Reading a Sigma Factor Surface Through One Binder

Today's target is a Sigma-70 family RNA polymerase sigma factor from a Planctomycetales bacterium, possibly a single domain of it. Proteins of this family direct RNA polymerase to promoters. Our binder is a minibinder of 86 residues. Please keep in mind that every structure and every binding outcome here is computed; nothing has been measured in a laboratory.

The target sequence: MDTSASFLESLRHAPEDGAWAKLVDLYSPLIRGWLKRRGTAESDVDDVAQDVMAVVVRRFPEFRRQPHTGSFRAWLRKITVNCLRDHWRRDNRQPFAVGGTDFGAIVDQLEDPHSELSRLWDREHDEHVTQYLLSSIRAEFSEKTWILFQRFAIDGLNADEVAAEHGTTANAVFIAKSRVMAMLRERGKGLID
The starting design: MKKKKYTKKELKELFEKYFEVDFPANDVAFLIILVEKYASDEKKEERLEELRKKYEEYKKQRNELLEELIEAIEERQENNKKRRRR

This is the structural model for those sequences.
Amino acid sequence: MDTSASFLESLRHAPEDGAWAKLVDLYSPLIRGWLKRRGTAESDVDDVAQDVMAVVVRRFPEFRRQPHTGSFRAWLRKITVNCLRDHWRRDNRQPFAVGGTDFGAIVDQLEDPHSELSRLWDREHDEHVTQYLLSSIRAEFSEKTWILFQRFAIDGLNADEVAAEHGTTANAVFIAKSRVMAMLRERGKGLID
Amino acid sequence: MKKKKYTKKELKELFEKYFEVDFPANDVAFLIILVEKYASDEKKEERLEELRKKYEEYKKQRNELLEELIEAIEERQENNKKRRRR
């Protein structure tokens, strides 16, 4: 069975509840984490995150139908900004509402893709997605393949050092890294950059 | 003006060159994240600096190839209009 399909491609038949659960499983924690780290009240975190995920699920067919529509990360950020703006308007109907400044400041910064907050959100997105993808592909590889990859690609040993450590060849070390990186790249197609 | 004429074969070769840079750019982007998050060796920061330098180089090459691809596509569309007019 071919399991090399990208995360976004796996949603191609998304009318089934199981496929959309993957989208929620990956992105709901990311959005909640973004909001919590900016001091958003717990009740607002739940409301905004639910609104964002509802929009994402509803509009994903439109995103997919438009070839070369840009990165999923940028699309998700735009949706999040719009949902935050809606919540900010509801909370700030009074001209001098207390506490509404935090939503307003977040919205203003996120509308500028070059702001420090936008760069921080992009970095947190990529870290979260990379960790999720790494965890999801771990079981596809033997323990031996995984440790060769980890020592060579992550821990910084050269291929000869890793080969000596594990009683194998430098060629086997290169192959292990190549296989893991290729699967990570394929599974994450369209999610990063 | 340096407007180059592109054959169908040359356009295909440009797409191939683009992806030859795009794949390693994506790999390096993942490696930066993995090393930042999981590595603990003494040379971690030196290795990250080298990876970031490679990433910027690949991104530069990819952007230059993308600009050339856009020019090639537009030139071929313009050339097709001239052929139809004649």
């Amino acid at each position: 069975m071919d399991t090399s399909a990208s995360f976004l491609e796996s949603l191609r038949h998304a009318p089934e509840d199981g496929a959309w659960a993957k989208l929620v499983d990956l992105y709901s924690p990311l959005i909640r984490g973004w909001l919590k780290r900016r001091g958003t009240a717990e009740s607002d975190v739940d409301d905004v995150a639910q609104d964002v995920m509802a929009v994402v699920v509803r509009r994903f067919p439109e995103f997919r139908r438009q070839p070369h529509t840009g990165s999923f990360r940028a699309w998700l950020r735009k949706i999040t900004v719009n949902c935050l703006r809606d919540h900010w308007r509801r909370d700030n109907r009074q001209p001098f509402a207390v506490g509404g400044t935090d939503f307003g400041a977040i919205v203003d910064q996120l509308e500028d893709p070059h702001s420090e907050l936008s760069r921080l959100w992009d970095r947190e997105h990529d870290e979260h997605v990379t960790q999720y993808l790494l965890s999801s592909i771990r079981a596809e590889f033997s323990e031996k393949t995984w440790i060769l990859f980890q020592r060579f690609a992550i821990d910084g040993l050269n291929a000869d050092e890793v080969a000596a450590e594990h009683g194998t060849t430098a060629n086997a070390v290169f192959i292990a890294k190549s296989r893991v990186m290729a699967m990570l790249r394929e599974r994450g197609k369209g999610l990063i950059d | 003006m340096k407007k180059k004429k592109y054959t169908k074969k040359e356009l295909k070769e440009l797409f191939e060159k683009y992806f030859e840079v795009d794949f390693p750019a994506n790999d390096v982007a993942f490696l930066i994240i993995l090393v930042e998050k999981y590595a603990s060796d003494e040379k971690k920061e030196e290795r990250l600096e080298e990876l970031r330098k490679k990433y910027e180089e690949y991104k530069k090459q990819r952007n230059e190839l993308l600009e050339e691809l856009i020019e090639a596509i537009e030139e071929r569309q313009e050339n097709n209009k001239k052929r139809r007019r004649r």

In the starting model, the binder lays its first helix along the target, and a loop and second helix add contacts at one end. Phe30 sits at the center, against target residues Thr130, Leu133, Leu184 and Ile192. Leu34 reaches Thr130, Leu134 and Ile154, Ile33 covers Asp126, Glu127 and Thr130, and Leu31 meets Ala153 and Met181. Asp27 forms a salt bridge with the target's Arg185, which Phe23 and Asn26 also touch. Further along, Tyr38 touches Leu134 and Ala39 touches Ile154. From the second helix, Arg47 hydrogen-bonds to the backbone of Ile154 and rests on Gly156. One awkward spot is binder Glu36, close to the target's Glu127, like charge facing like.

Trial 1 combines D27A + A29P + F30V + I33L. The variant's predicted affinity for the target decreases sharply, and the starting design remains the current lead. Before the change, Asp27 pairs with Arg185 and touches Met181, while Phe30 and Ile33 cover the greasy center and its acidic edge; Ala29 has no steady contact. Afterward the model settles on no reliable placement, so there are no new contacts to read. A likely contributor is the lost charge at 27, since alanine cannot pair with arginine, but the four mutations are not separated.

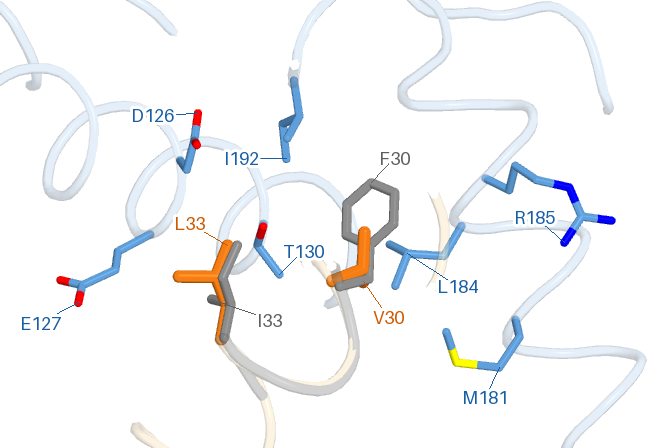
F30V and I33L laid onto the earlier design's pose, near target residues Thr130, Leu184 and Ile192; the old side chains are gray, the new ones orange and the target's residues blue. The close-ups each come from a single predicted structure, whose polar contacts are dashed; a bond that most other predictions lack is treated as absent in the text.

Trial 2 combines Y18W + F19D + N26I + A39S. Introducing these four is predicted to raise binding to the target, by a plain margin. All four carry forward, and this variant becomes the current lead. Residues 18 and 19 have no steady target contact before or after. At 26, isoleucine keeps the contact with Arg185 and adds Asp193. At 39, serine still touches Ile154 and now hydrogen-bonds to its backbone, while Arg47 gains a bond to the backbone of Ala153. The extra contacts at 26 and 39 may account for the gain, though the group cannot tell us which matters most.

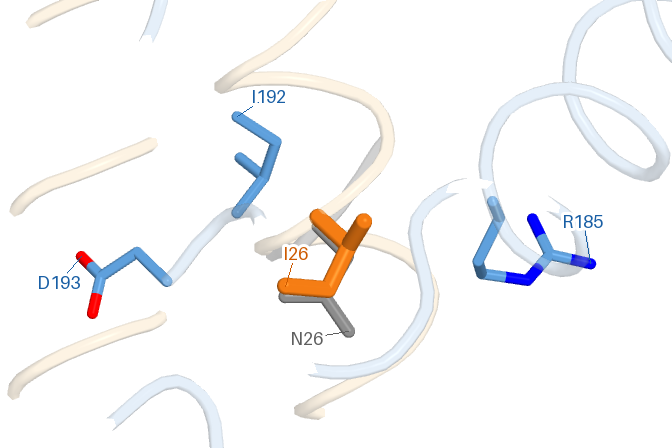
N26I in the binder, beside target residues Arg185, Ile192 and Asp193.

Trial 3 combines D22R + F23Y + A29L + R62Y. For complex formation with the target, the predicted consequence is a loss, plain rather than large, and the current lead stays. Tyr23 still rests on Arg185, as Phe23 does. Leu29 turns a faint touch on Ile192 into a real contact. Residue 22 has no steady contact either way. The visible cost is at 62, where arginine hydrogen-bonds to the backbone of Asp193 and tyrosine merely grazes that residue. Losing that bond may outweigh the contact gained at 29.

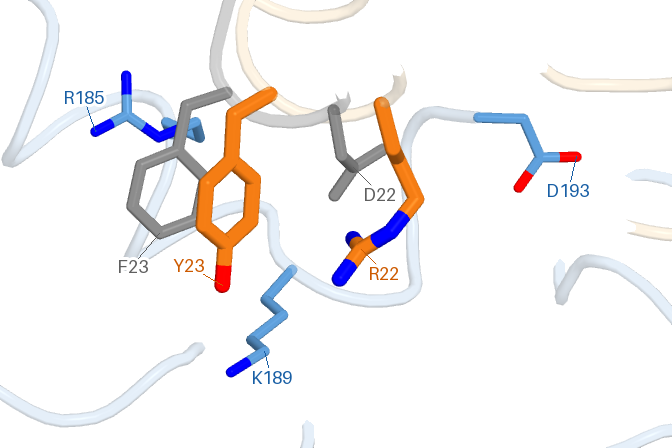
D22R and F23Y in the binder, near target residues Arg185, Lys189 and Asp193.

Trial 4 combines D27H + V35I + R47F. Scored against the current lead, the variant earns a predicted verdict of strongly detrimental, and the lead stays. In the lead, Asp27 holds Arg185 in a salt bridge, Val35 only grazes Ala153 and Ile154, and Arg47 bonds to the backbones of both those residues. In the variant, the prediction finds no dependable way to dock the binder. Phenylalanine has no polar side-chain group to replace Arg47's hydrogen bonds, and histidine gives up the aspartate's negative charge; either could contribute.

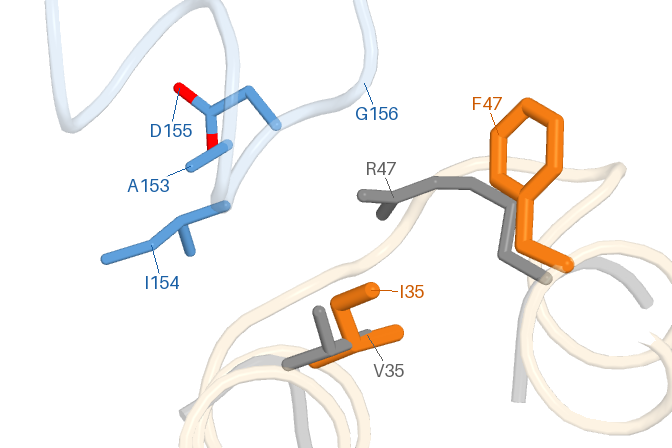
V35I and R47F laid onto the earlier design's pose, near target residues Ala153, Ile154 and Gly156.

Trial 5 combines L31H + L34A + V35F + R62K. The outcome is a complex predicted to be strongly destabilized, so the current lead stays. Leu31 normally lies against Met181, and Leu34 against Thr130, Leu134 and Ile154. The variant puts a more polar side chain at 31 and a much smaller one at 34, which probably weakens the greasy contact. Val35 is a marginal contact, and Arg62 bonds to the backbone of Asp193. With no trustworthy pose for the variant, we can't divide the blame.

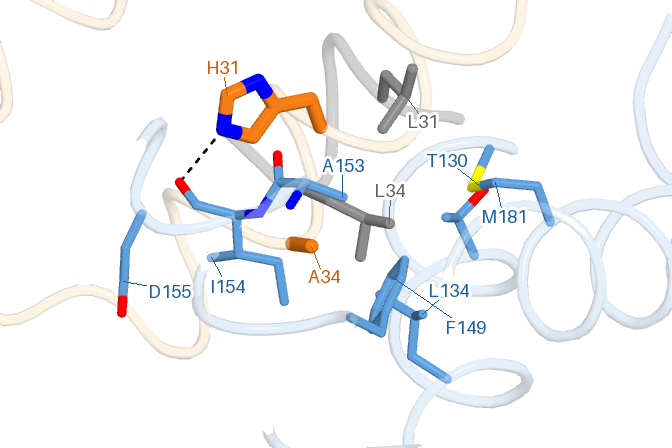
L31H and L34A in the binder, near target residues Leu134, Ile154 and Met181.

Trial 6 combines D27E + F30L + I33L + R47H. This variant's predicted affinity for the target decreases, plainly but not drastically, and the current lead stays. Here the pose survives. Glu27 keeps both the salt bridge with Arg185 and the contact with Met181. Leu30 keeps Leu184 and Ile192 and picks up Arg185, but leaves Thr130 and Leu133. Leu33 holds only Asp126. His47 keeps its bond to the backbone of Ala153 and loses the one to Ile154; Ser39 loses its bond there too. Small gains by Val35, Tyr38 and Asp41 apparently don't make up for this thinner set of contacts.

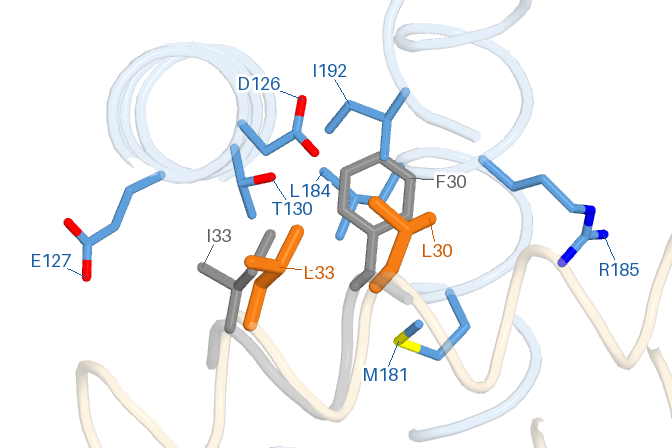
F30L and I33L in the binder, near target residues Asp126, Thr130, Leu184 and Arg185.

Trial 7 combines L34Y + K37T + R62H. Introducing them is predicted to lower binding to the target by a wide margin, leaving the current lead in place. Leu34 lies in a greasy patch with Leu134 and Ile154. Tyrosine is larger and carries a polar hydroxyl, so it may fit that patch poorly. Lys37 only brushes Glu127 and Gln131, while Arg62 supplies the bond to the backbone of Asp193. The model commits to no pose, so the cause remains uncertain.

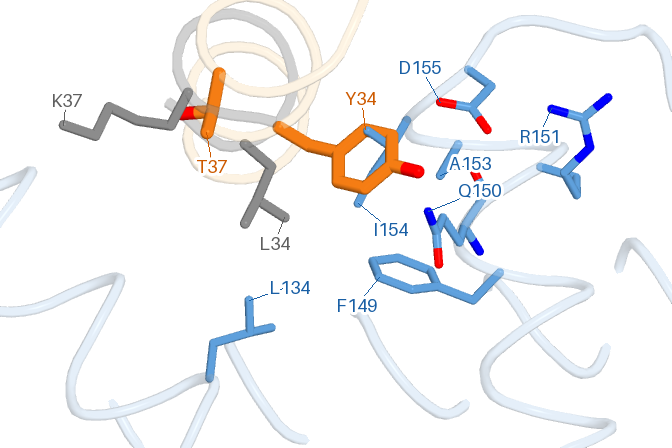
L34Y and K37T laid onto the earlier design's pose, near target residues Leu134, Phe149 and Ile154.

Trial 8 combines I26D + K37N + R47V + Y55H. The consequence for complex formation is a large predicted loss, and the current lead stays. This time we can see contacts. Asp26 loses Arg185 and Asp193 and just grazes Ile192. Asn37 behaves much like Lys37. Val47 has no steady contact where arginine had two hydrogen bonds, and His55 only skims Asp193, which Tyr55 had covered. Ser39 also loses its bond to Ile154. Leu34 gains Phe149 and Val35 gains Ile154, but the losses at the second helix and at 26 probably dominate.

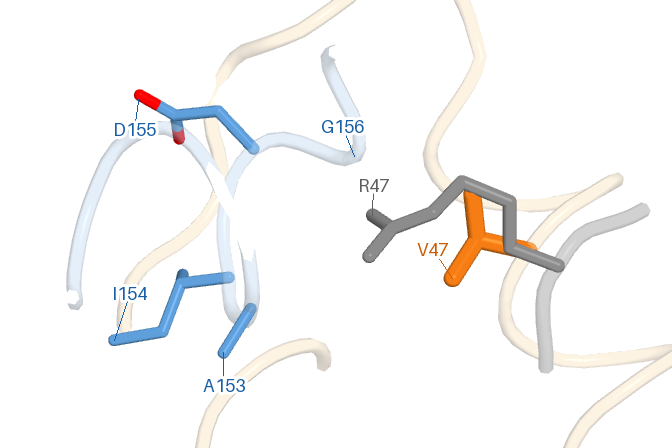
R47V in the binder, near target residues Ala153, Ile154 and Gly156.

Trial 9 combines F30Y + I33E + R47E + K59R. The predicted verdict on this variant is heavily detrimental, and the current lead stays. Ile33 sits beside Asp126 and Glu127, so a glutamate there brings negative charge toward negative charge, a plausible source of repulsion. Tyr30 adds a hydroxyl in a mostly greasy site, and Glu47 reverses the charge of an anchoring arginine. Residue 59 has no steady contact in the lead. No firm pose emerges to show which change hurts most.

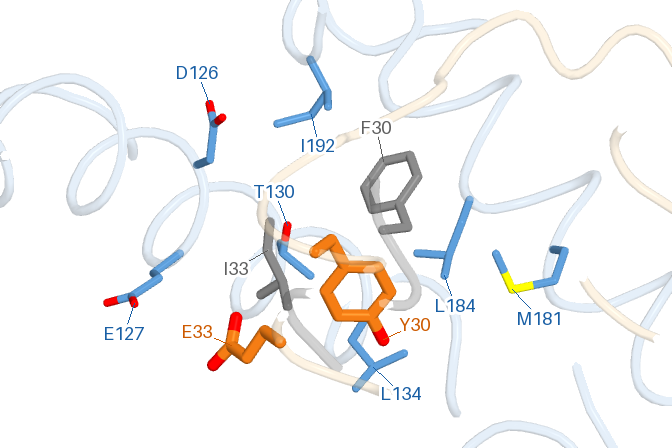
F30Y and I33E laid onto the earlier design's pose, near target residues Asp126, Glu127, Thr130 and Leu184.

Trial 10 combines F23L + F30D + I33L + R47A. The outcome is a complex predicted to be greatly destabilized, and the current lead stays. Asp30 places a charge among Leu133, Leu184 and Ile192, where a greasy side chain had been; that is the likeliest problem. Ala47 also lacks the polar group that arginine uses to reach the backbones of Ala153 and Ile154. Leu23 and Leu33 are milder swaps, but the placement is too uncertain to judge them.

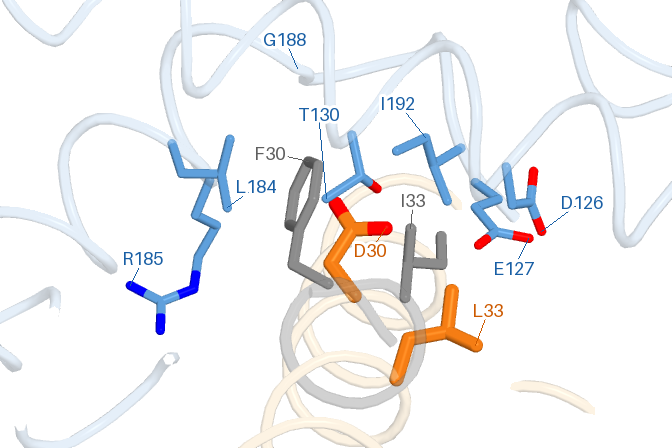
F30D and I33L in the binder, near target residues Asp126, Thr130, Leu184 and Ile192.

Trial 11 combines F30H + I33D + L34D. The variant's predicted affinity decreases severely, and the current lead stays. Three neighboring greasy side chains become polar or charged at once. Asp33 faces Asp126 and Glu127, and Asp34 faces Leu134 and Ile154. Burying charge against greasy residues is usually costly, which fits the result, although no clear pose remains to confirm it.

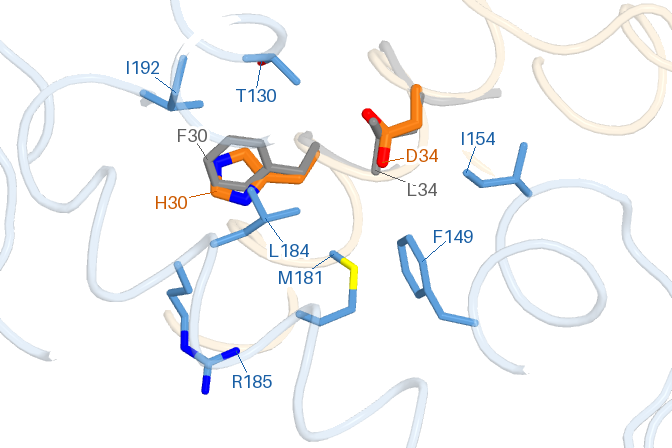
F30H and L34D laid onto the earlier design's pose, near target residues Thr130, Ile154, Leu184 and Ile192.

Trial 12 combines D22E + L34F + K37E + R62I. Introducing these is predicted to lower binding to the target greatly, so the current lead stays. Phe34 is still greasy but bulkier than leucine, and may not fit. Glu37 swaps a positive charge for a negative one near Glu127. Ile62 can't make the side-chain hydrogen bond that Arg62 gives to Asp193's backbone, and residue 22 has no steady contact to lose. Again, the model offers no reliable docking.

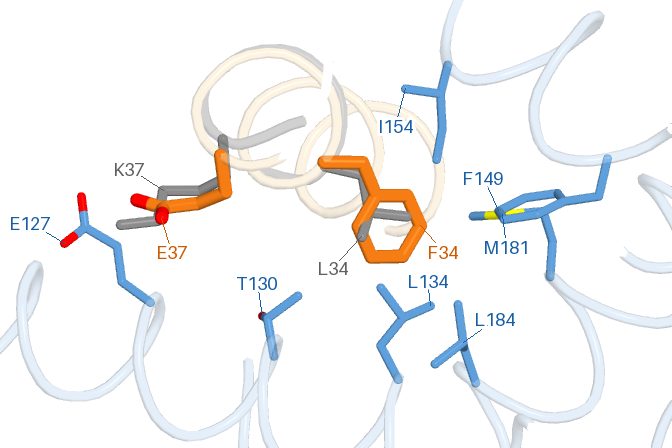
L34F and K37E in the binder, near target residues Glu127, Leu134, Phe149 and Ile154.

Trial 13 combines I26L + L34P + R62K. For complex formation, the predicted consequence is a large loss, and the current lead stays. Leu26 keeps Arg185 but drops Asp193. Pro34 keeps Leu134 and Ile154 but drops Thr130, and Ile33 drops Asp126. Lys62 finds no steady contact. There are gains: Leu31 reaches Ala153, Val35 reaches Ile154, and Ser40 makes a hydrogen bond to Asp155 through its own backbone. Proline tends to disrupt helices, and 34 lies within one, so that may be the larger cost.

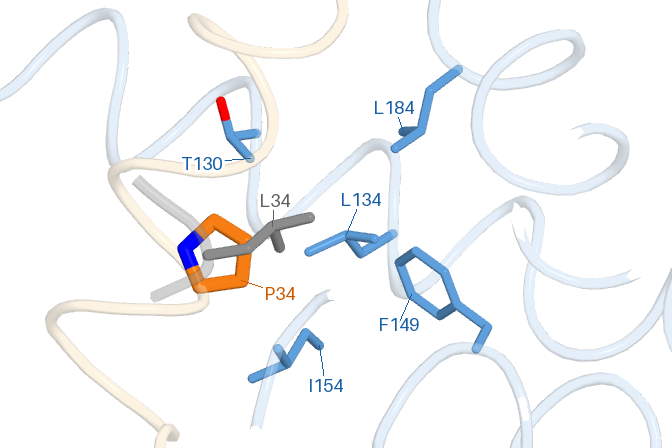
L34P in the binder, near target residues Thr130, Leu134 and Ile154.

Trial 14 combines F23Q + D27V + A29W + S39V. Scored against the lead, the predicted verdict is severely detrimental, and the current lead stays. Val27 cannot form the salt bridge with Arg185, and Val39 cannot make the side-chain hydrogen bond that Ser39 gives to Ile154's backbone. Gln23 replaces an aromatic resting on Arg185, while Trp29 puts great bulk where alanine only skims Ile192. The lost polar partnerships may contribute, but the docking is unresolved.

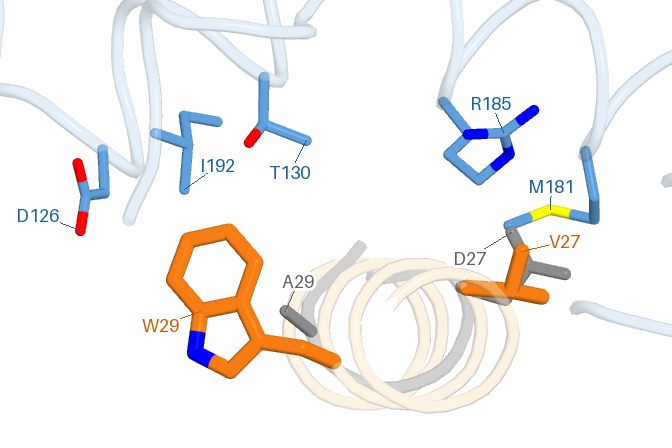
D27V and A29W in the binder, near target residues Met181, Arg185 and Ile192.

Trial 15 combines I26K + F30I + L31Y + D41Y. The outcome is a complex predicted to be strongly destabilized, and the current lead stays. Lys26 brings positive charge to Arg185, a likely repulsion. Ile30 remains greasy, Tyr31 is a larger, more polar replacement beside Met181, and Tyr41 replaces a residue that barely meets Asp155. No settled pose tells us how these four share the loss.

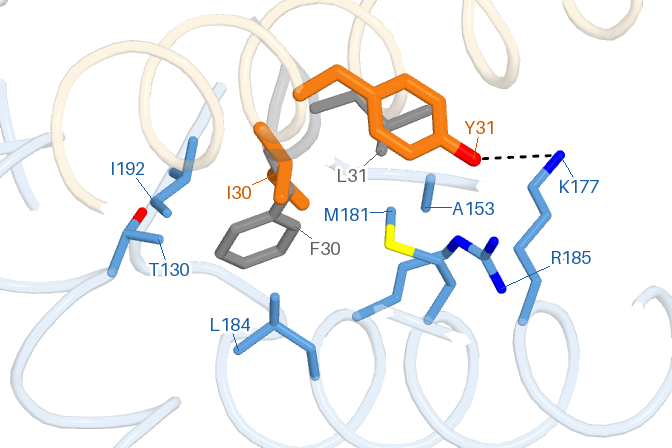
F30I and L31Y in the binder, near target residues Met181, Leu184, Arg185 and Ile192.

Trial 16 combines F23D + F30L + L66G. The variant's predicted affinity for the target increases, by a plain margin, so all three mutations carry forward into a new current lead. Asp23 still touches Arg185 and now forms salt bridges with Arg185 and Lys189, despite lying near the like-charged Glu186. Leu30 keeps Thr130, Leu184 and Ile192, trading Leu133 for Arg185. Gly66 just brushes Pro67. Elsewhere, Trp18 now meets Arg65 and Pro67, and Asp22 pairs with Arg65, while Asp27 loses Met181. The added opposite-charge pairs probably help, though F23D is not isolated from its companions.

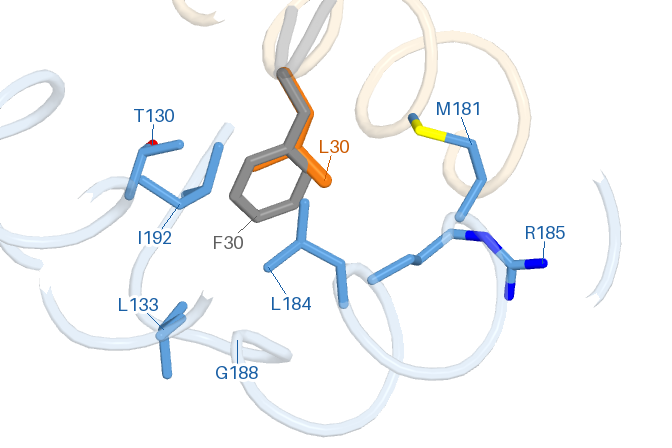
F30L in the binder, near target residues Thr130, Leu133, Leu184, Arg185 and Ile192.

That is the last trial, and its variant is the best design overall, predicted to bind far better than the start. It carries Y18W + F19D + F23D + N26I + F30L + A39S + L66G.

The final design: MKKKKYTKKELKELFEKWDEVDDPAIDVALLIILVEKYSSDEKKEERLEELRKKYEEYKKQRNELGEELIEAIEERQENNKKRRRR

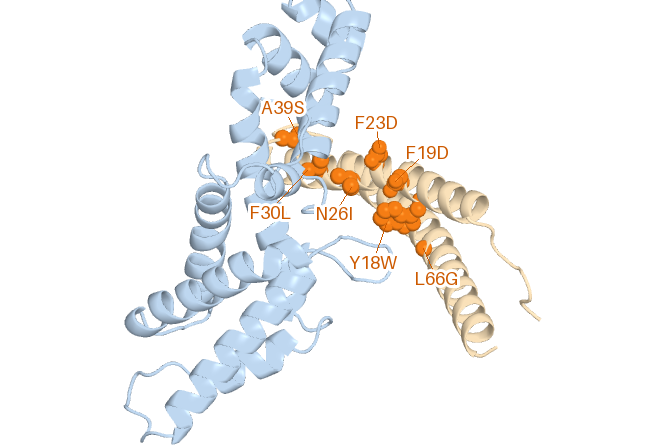
The whole final complex, with the target in pale blue, the binder in pale orange and the side chains that differ from the start as orange spheres.

So what does this target want from a binder? The predictions favor a greasy stripe on the first helix: leucine at 30, 31 and 34, and isoleucine at 26 and 33. At 34, alanine, tyrosine, aspartate, phenylalanine and proline all appear in losing groups. At 30, leucine appears in both a losing and a winning group, so its company matters; polar or charged replacements there only lose.

Around the target's Arg185, Lys189 and Arg65, the predictions favor acids at 22, 23 and 27. Placement counts, though, because aspartate at 26 sits in a losing group. Near Asp126 and Glu127, avoid adding negative charge at 33 or 37.

At the far end, keep Arg47 and Ser39 for their hydrogen bonds to the target's backbone; every replacement tried at 47 belongs to a losing variant. Arg62 is subtler: all its replacements lose, yet in the final model it no longer shows its bond to Asp193 and sits near the like-charged Arg65. Every trial changes several residues together, so treat these as well-supported hunches about positions, not proofs about single mutations.